Salt bridges and hydrogen bonds are costly to make on a protein surface, where water competes for every polar group. This site on an XRE-family transcriptional regulator from Cyanophyceae poses that problem: its helices and loops mix charged and polar side chains with hydrophobic ones. The binder is an antibody Fv. All structures and binding effects described here are computed, not measured.

Target: MFLTATRMDMKELREKAGLSAEEAAFKLGVAHSTIRNWESGKTEPSLGVTKISELLRLYQCTFEQLEEAVRETRTKIH

Starting antibody: VH: QVQLVQSGAEVKKPGASVKVSCKASGYTFADYRITWVRQAPGQGLEWMGWIWQYFDLINYAQRLQGRVTMTTDTSTSTAYMELRSLRSDDTAVYYCARITRLPGNPLYNYFDPWGQGTLVTVSS VL: DIQMTQSPSSLSASVGDRVTITCRASQSVSSFLNWYQQKPGKAPKLLISAASSLHSGVPSRFSGSGSGTDFTLTISSLQPDDFATYYCQQAFGKGYTFGQGTKLEIK

Modelled complex:
């Protein structure tokens, strides 16, 4: 089954998972500003492998979907 | 086999509380959110919220905030929903369900399986 | 809140008929829409996820289509087992919303 990818940005991924920025920051062990920087396109997640794995689990997405969200966030800003 | 088995029917008076259990088996309980949905007689389905044991995260439907508490017991793979300050219009069948992700595309999710439902009757 | 409105609220049909049920969202839900079937006294059962993905074990006479705000569930040739109530559900937002339901009855 091939599903058309839904282009979601970083903020949309977090919100769809039902998380506030504060909750996501707390569960990932990052500063609240780190979440905001990801969602504004200022930075992208650059975490160790185990933290990336937790991010994927928390946001309920694949690595490919996370990568697309990073790209979508940057496209929308520029 | 993935199963959700709920506690039995309850009769309550207005102002009381009810706590419904939902015991999960056949999968890793912590990895999936458990959600609660209710259905008043002759009416449609109303989402109540979900709980995710692994992350200790909860999301309640706005209409029920302040009256509902969802918890889990990891040792028994059981989710609980407690509704307080009961009113007659809380009479409903209460379902638990697992929030399951579409294989290969986890942004898509759905409720499967469902528990068998628990009738809660609130009457004077 | 994203509101889901189903049409029609009830429908009478005969075995062999082609049946369509529609669901409209108050704002775009992309393809994050599910369809469930419920028979009296039973829990709902998943039919379709992601607007058009047929769930395992569901007969191929069921299909779903749509994206954005307008969605359709189609039963190509109605069978006796298909008389039930059908619900759409958005799974786009922080929470979930069901349509009010469509009761499909034997004519």
């Amino acid at each position: 089954m091939f599903l058309t990818a839904t282009r979601m940005d970083m903020k949309e991924l977090r919100e769809k998972a039902g998380l506030s920025a504060e909750e996501a920051a707390f569960k990932l062990g990052v500063a609240h500003s780190t979440i905001r920087n990801w969602e504004s396109g200022k930075t992208e997640p650059s975490l160790g492998v185990t933290k990336i794995s937790e991010l994927l689990r928390l946001y309920q997405c694949t690595f490919e979907q996370l990568e697309e969200a990073v790209r979508e966030t940057r496209t929308k800003i520029h | 086999q993935v199963q959700l088995v709920q506690s039995g029917a309850e009769v309550k008076k207005p102002g009381a509380s009810v706590k419904v259990s939902c015991k999960a088996s056949g999968y890793t309980f912590a990895d999936y959110r458990i959600t609660w949905v209710r259905q008043a007689p002759g009416q449609g389905l109303e989402w109540m919220g979900w709980i995710w044991q692994y992350f200790d995260l909860i999301n309640y439907a706005q209409r029920l905030q302040g009256r509902v508490t969802m918890t889990t017991d990891t040792s028994t793979s059981t989710a609980y929903m407690e509704l307080r300050s009961l009113r007659s219009d809380d009479t409903a069948v209460y379902y638990c369900a697992r929030i399951t992700r579409l294989p290969g595309n986890p942004l898509y999710n759905y409720f499967d399986p469902w528990g068998q439902g628990t009738l809660v009757t609130v009457s004077s | 809140d994203i509101q889901m409105t189903q049409s029609p609220s009830s429908l009478s049909a005969s075995v062999g008929d082609r049946v369509t049920i529609t669901c409209r969202a108050s704002q775009s839900v992309s393809s994050f829409l599910n369809w469930y079937q419920q028979k009296p006294g039973k829990a709902p059962k998943l039919l379709i996820s992601a607007a058009s993905s047929l769930h395992s074990g569901v007969p191929s006479r069921f299909s779903g289509s749509g994206s954005g705000t307008d969605f359709t569930l189609t039963i190509s040739s109605l069978q006796p087992d298909d008389f039930a109530t059908y619900y759409c559900q958005q799974a786009f937002g922080k929470g979930y919303t069901f349509g009010q339901g469509t009761k499909l009855e034997i004519k």

Numbering is sequential along each chain. Antibody residues carry a chain label, and unlabelled residues belong to the target. Each design mutates the incumbent, the best design so far, and is compared with it.

Heavy-chain R33A with L107I scores far below the starting antibody. Originally, heavy-chain Arg33 in CDR-H1 hydrogen-bonds to Gln60, while heavy-chain Leu107 in CDR-H3 rests against Leu13, Cys61 and Gln65. The mutant has no reliably modelled placement, so the two effects cannot be separated.

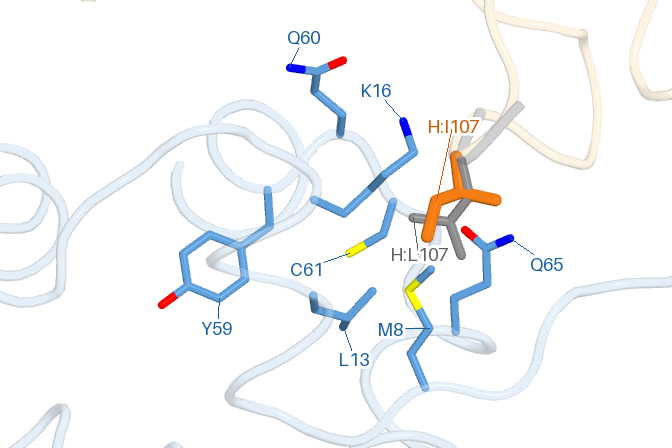
Heavy-chain L107I near Leu13, Cys61 and Gln65, with the old side chain gray, the new one orange and target residues blue. Here and below, any dashes link polar atoms that lie close in one sampled model; the discussion ignores those that don't recur across predictions.

Heavy-chain L107Q alone is predicted to be very harmful. Glutamine keeps the backbone hydrogen bond to Lys16 and adds bonds to Gln65 and the Gln60 backbone, but leaves Leu13 and Cys61. The new polar contacts apparently cannot replace leucine's hydrophobic fit.

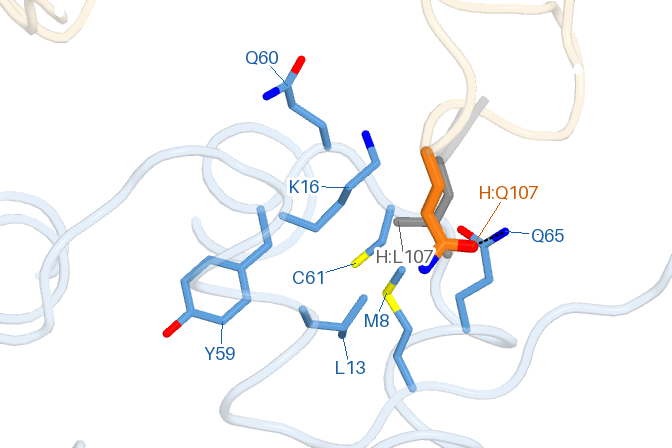
Heavy-chain L107Q among Leu13, Lys16, Gln60, Cys61 and Gln65.

With light-chain S30E and F92L, the modelled interface deteriorates. The glutamate in CDR-L1 loses serine's hydrogen bond to Thr6, and the smaller leucine in CDR-L3 only grazes Met8, which phenylalanine lay against. Either loss could be responsible.

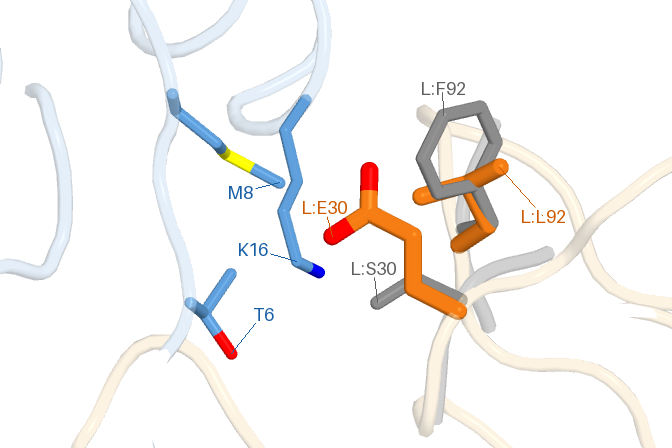
Light-chain S30E and F92L beside Thr6, Met8 and Lys16.

Heavy-chain Y54F with P106F gives a much poorer predicted binder. Removing the CDR-H2 tyrosine's hydroxyl eliminates hydrogen bonds to Glu54 and Arg57. In CDR-H3, the phenylalanine keeps proline's contacts with Cys61 and Thr62 but not Gln60.

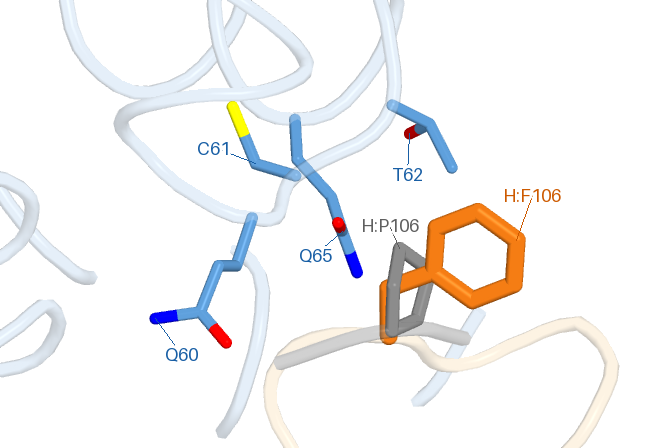
Heavy-chain P106F beside Gln60, Cys61 and Thr62.

Light-chain S30R is predicted to boost binding and becomes the incumbent. Serine made a hydrogen bond to Thr6; arginine reaches the backbone of both Thr6 and Arg7 and forms a salt bridge with Glu12. Its length and positive charge seem to suit this patch, despite the like charge of nearby Lys76.

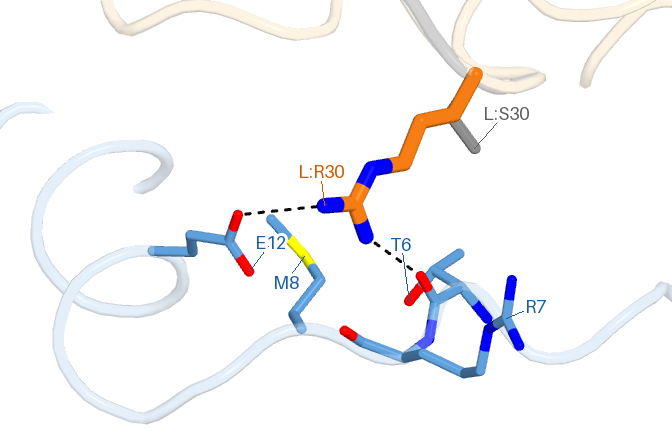
Light-chain S30R with Thr6, Arg7 and Glu12.

Adding heavy-chain F55Y and light-chain F92W improves the modelled interface, and both are carried forward. The CDR-H2 tyrosine keeps the backbone hydrogen bond to Lys27 and the contact with Leu58, but leans on Lys27 in place of Arg57. The larger tryptophan covers Met8 and Glu12, where the incumbent's phenylalanine only brushes the target. This may offset the loss of heavy-chain Asp31's salt bridge to Arg57, though neither mutation can be credited alone.

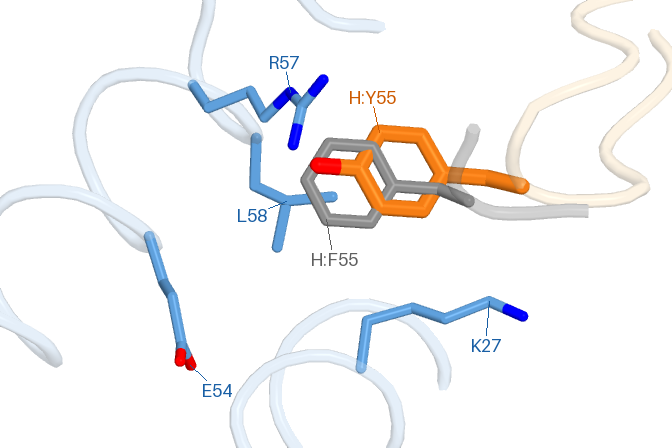
Heavy-chain F55Y beside Lys27, Arg57 and Leu58.

Heavy-chain Y55S with N105G is predicted to diminish binding sharply. Serine preserves the backbone bond to Lys27 but loses the ring's packing against Lys27 and Leu58. Glycine in CDR-H3 gives up asparagine's Leu3 contact and Gln65 hydrogen bond, and heavy-chain Leu107 also disengages from Leu13 and Cys61.

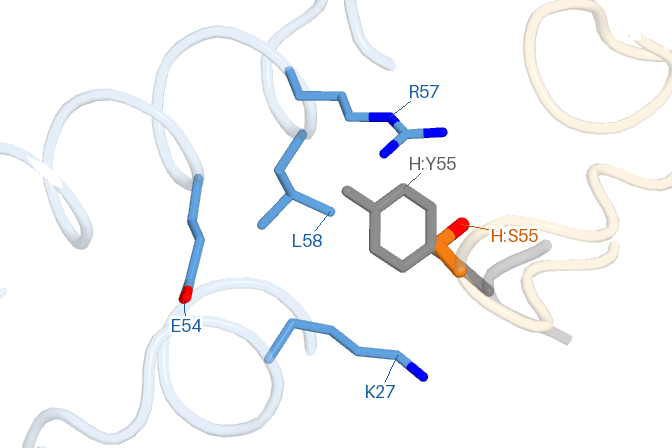
Heavy-chain Y55S beside Lys27 and Leu58.

Light-chain F32V scores below the incumbent. The CDR-L1 phenylalanine lies against Thr6 and Lys16, whereas valine scarcely reaches Lys16. Light-chain Arg30 also loses its bond to the Thr6 backbone, suggesting that the ring both covers the target and supports its neighbour.

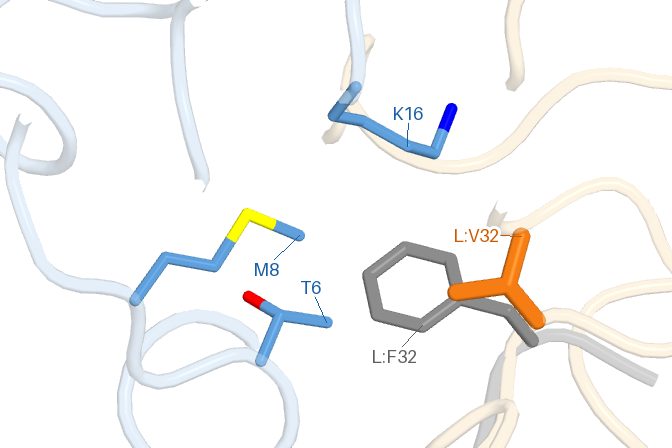
Light-chain F32V near Thr6 and Lys16.

The modelled interface deteriorates greatly with heavy-chain W52F and N105D plus light-chain F32I. In CDR-H2, phenylalanine retains tryptophan's contact with Gln60 but not Leu58. Aspartate preserves asparagine's contacts, while isoleucine keeps Lys16 and loses Thr6. The two reductions in size are plausible causes, but neither is isolated.

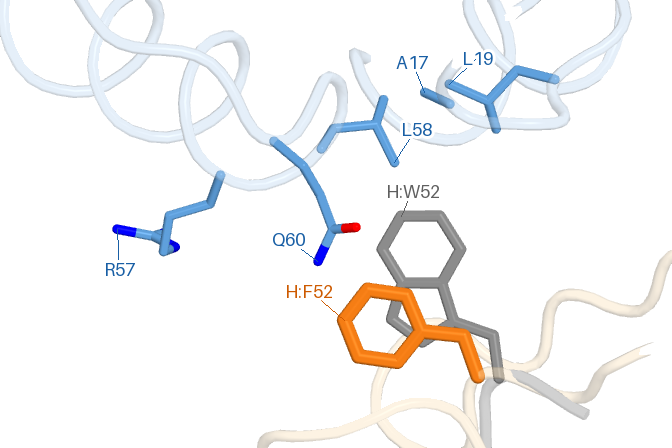
Heavy-chain W52F near Leu58 and Gln60.

Heavy-chain Y54F and Y108K with light-chain A91V score far below the incumbent. The original residues supply, respectively, a hydrogen bond to Arg57, packing against Thr6 and a backbone bond to Lys16. The mutant's position on the target is too uncertain for contacts to explain the result.

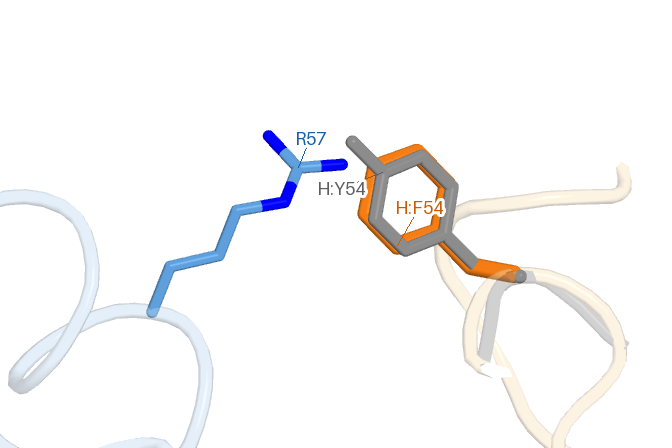
Heavy-chain Y54F beside Arg57.

Heavy-chain L107E with light-chain R30N and F32Q is predicted to be strongly harmful. Glutamate hydrogen-bonds to Gln65 and the Thr6 backbone but, like glutamine at this position, abandons Leu13 and Cys61. On the light chain, asparagine forfeits the Glu12 salt bridge and backbone bonds, and glutamine only skims the surface that phenylalanine covered.

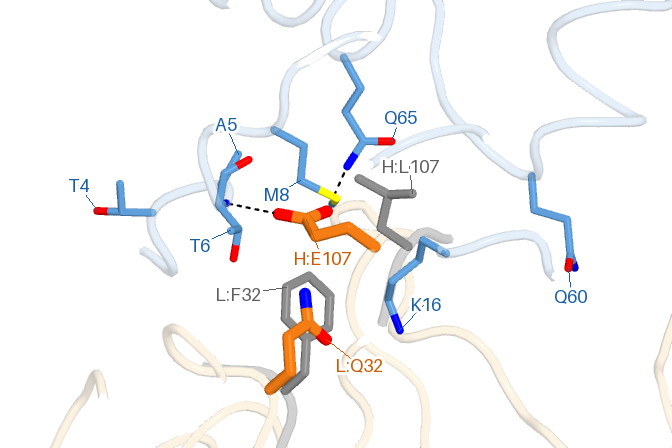
Heavy-chain L107E and light-chain F32Q near Thr6, Met8, Lys16 and Gln65.

Light-chain S53N is predicted to be harmless but no better, and is not retained. This CDR-L2 serine only grazes Met1, and asparagine makes no lasting contact, as expected at the edge of an interface.

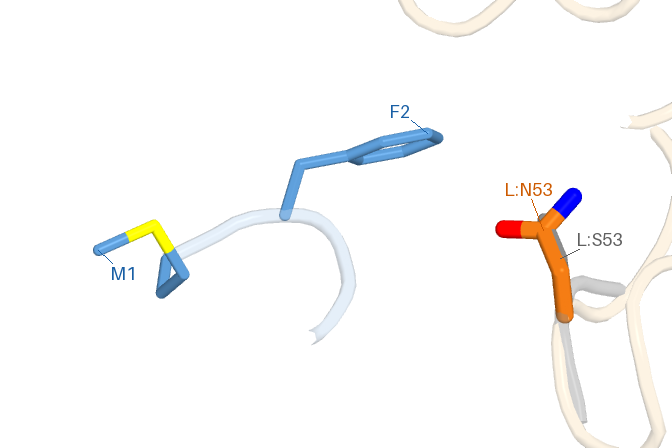
Light-chain S53N near Met1 and Phe2.

Heavy-chain L57V with light-chain F32P yields a poorer predicted binder. The shorter CDR-H2 side chain trades Glu23 for Leu19. Proline loses Lys16 and hardly meets Thr6, echoing the loss of coverage seen with light-chain F32V.

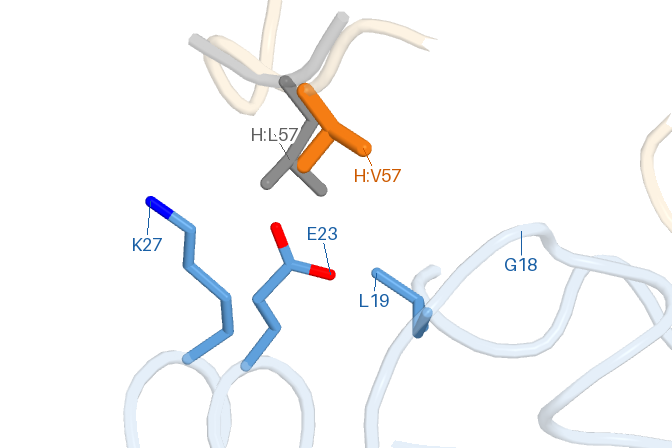
Heavy-chain L57V near Leu19 and Glu23.

Heavy-chain R101F with P106Q scores about level with the incumbent, which stays. Phenylalanine takes over arginine's packing against Gln60. Glutamine also contacts Gln60 but drops proline's contacts with Cys61 and Thr62. These CDR-H3 positions appear to tolerate change, although opposing effects could be cancelling.

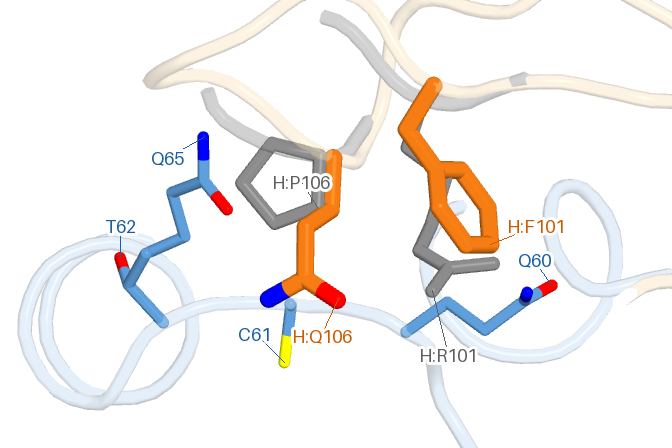
Heavy-chain R101F and P106Q beside Gln60, Cys61 and Thr62.

Heavy-chain L102R and L107V with light-chain F32N are predicted to diminish binding greatly. The arginine replaces a leucine that only brushed Leu3 and makes no persistent contact itself. Valine keeps the backbone bond to Lys16 but loses Leu13, Cys61 and Gln65, so hydrophobicity without leucine's reach may be insufficient. Asparagine exchanges the light-chain ring's packing for a hydrogen bond to Lys16.

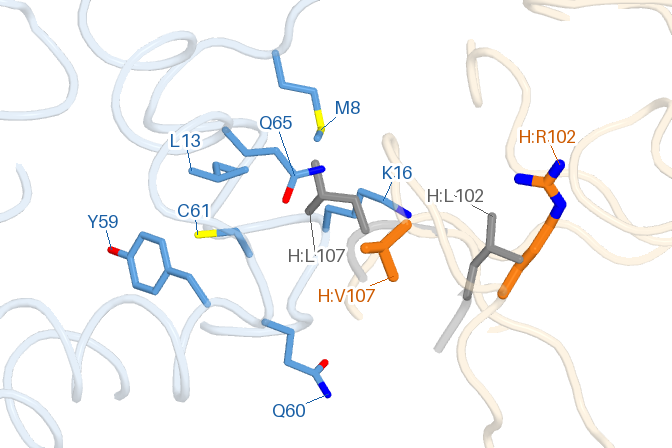
Heavy-chain L102R and L107V, shown with Leu13, Lys16, Cys61 and Gln65.

Heavy-chain Y32H, I58T and P106Q together give a better predicted binder, the new incumbent. Histidine in CDR-H1 makes no stable contact, like the tyrosine before it, and threonine in CDR-H2 just begins to touch Glu23. Glutamine loses Thr62 but keeps Gln60 and Cys61, adding a hydrogen bond to the Cys61 backbone that proline cannot donate. That bond may help, but P106Q brought no gain alongside R101F, so the credit remains shared.

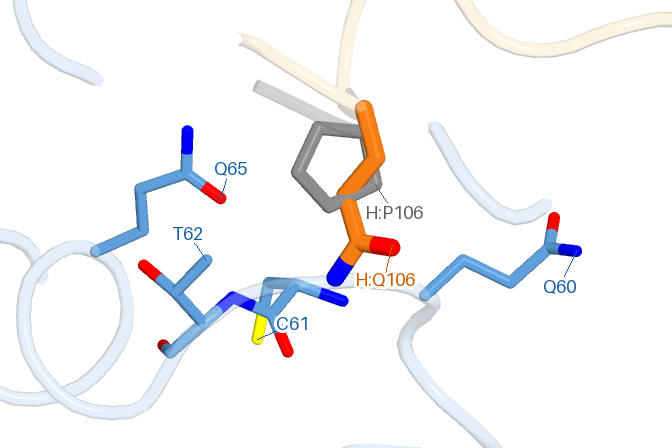
Heavy-chain P106Q beside Gln60, Cys61 and Thr62.

With heavy-chain Y55F and N109Y, the modelled interface deteriorates markedly. Phenylalanine keeps the ring's packing but loses the hydrogen bond that tyrosine now makes to the Leu58 backbone. The new CDR-H3 tyrosine, replacing an asparagine that hardly touched Lys16, hydrogen-bonds to Gln60 while heavy-chain Arg101 loses its contact there.

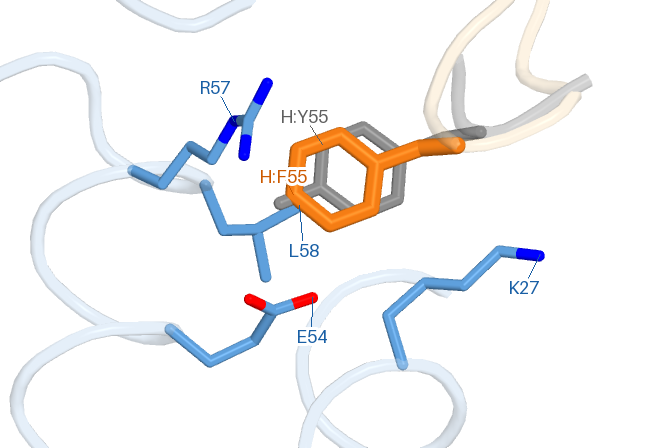
Heavy-chain Y55F beside Lys27, Arg57 and Leu58.

Heavy-chain N109Y alone also scores far below the incumbent, so Y55F is not needed to explain the preceding drop. Tyrosine again hydrogen-bonds to Gln60, but heavy-chain Arg33 and Arg101 both lose that residue, and heavy-chain Trp52 loses Leu58. The bulky ring probably disrupts an already occupied site.

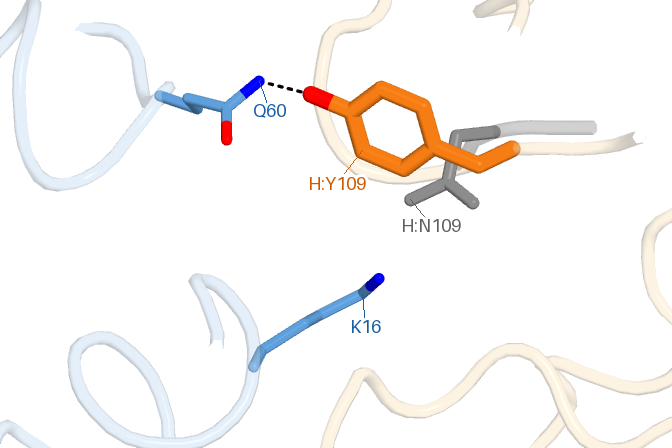
Heavy-chain N109Y near Lys16 and Gln60.

The best design overall carries heavy-chain Y32H, F55Y, I58T and P106Q with light-chain S30R and F92W. It scores far above the starting antibody, and its interface is modelled with confidence.

Final antibody: VH: QVQLVQSGAEVKKPGASVKVSCKASGYTFADHRITWVRQAPGQGLEWMGWIWQYYDLTNYAQRLQGRVTMTTDTSTSTAYMELRSLRSDDTAVYYCARITRLPGNQLYNYFDPWGQGTLVTVSS VL: DIQMTQSPSSLSASVGDRVTITCRASQSVRSFLNWYQQKPGKAPKLLISAASSLHSGVPSRFSGSGSGTDFTLTISSLQPDDFATYYCQQAWGKGYTFGQGTKLEIK

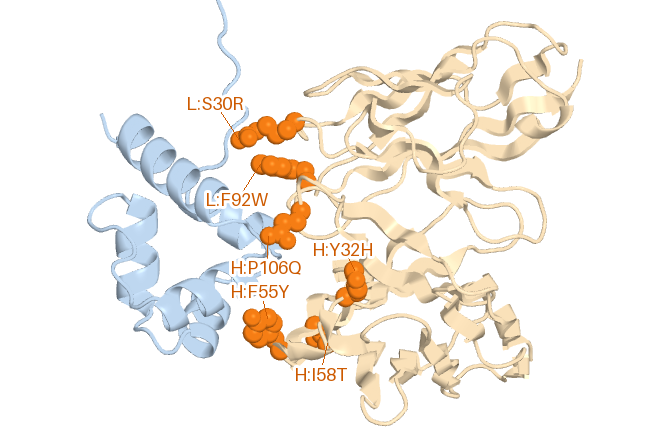
The whole final complex, with the target pale blue, the antibody pale orange and side chains that differ from the start as orange spheres.

The predictions favor leucine at heavy-chain 107, against Met8, Leu13 and Gln65; arginine at light-chain 30, reaching Glu12 and the Thr6–Arg7 backbone; and phenylalanine at light-chain 32, over Lys16. With less certainty, because these positions changed only in combinations, they favor large aromatics at heavy-chain 52, 54 and 55, along Lys27 and Arg57–Gln60, and at light-chain 92, over Met8 and Glu12. Heavy-chain Arg33 and Gln106 supply hydrogen bonds around Gln60 and Cys61, and heavy-chain Asn105 supplies one to Gln65.

They disfavor shrinking those aromatics, placing polar or β-branched residues at heavy-chain 107, and crowding Gln60 with a bulky residue at heavy-chain 109. In these models, an added hydrogen bond is a poor trade when it costs established packing.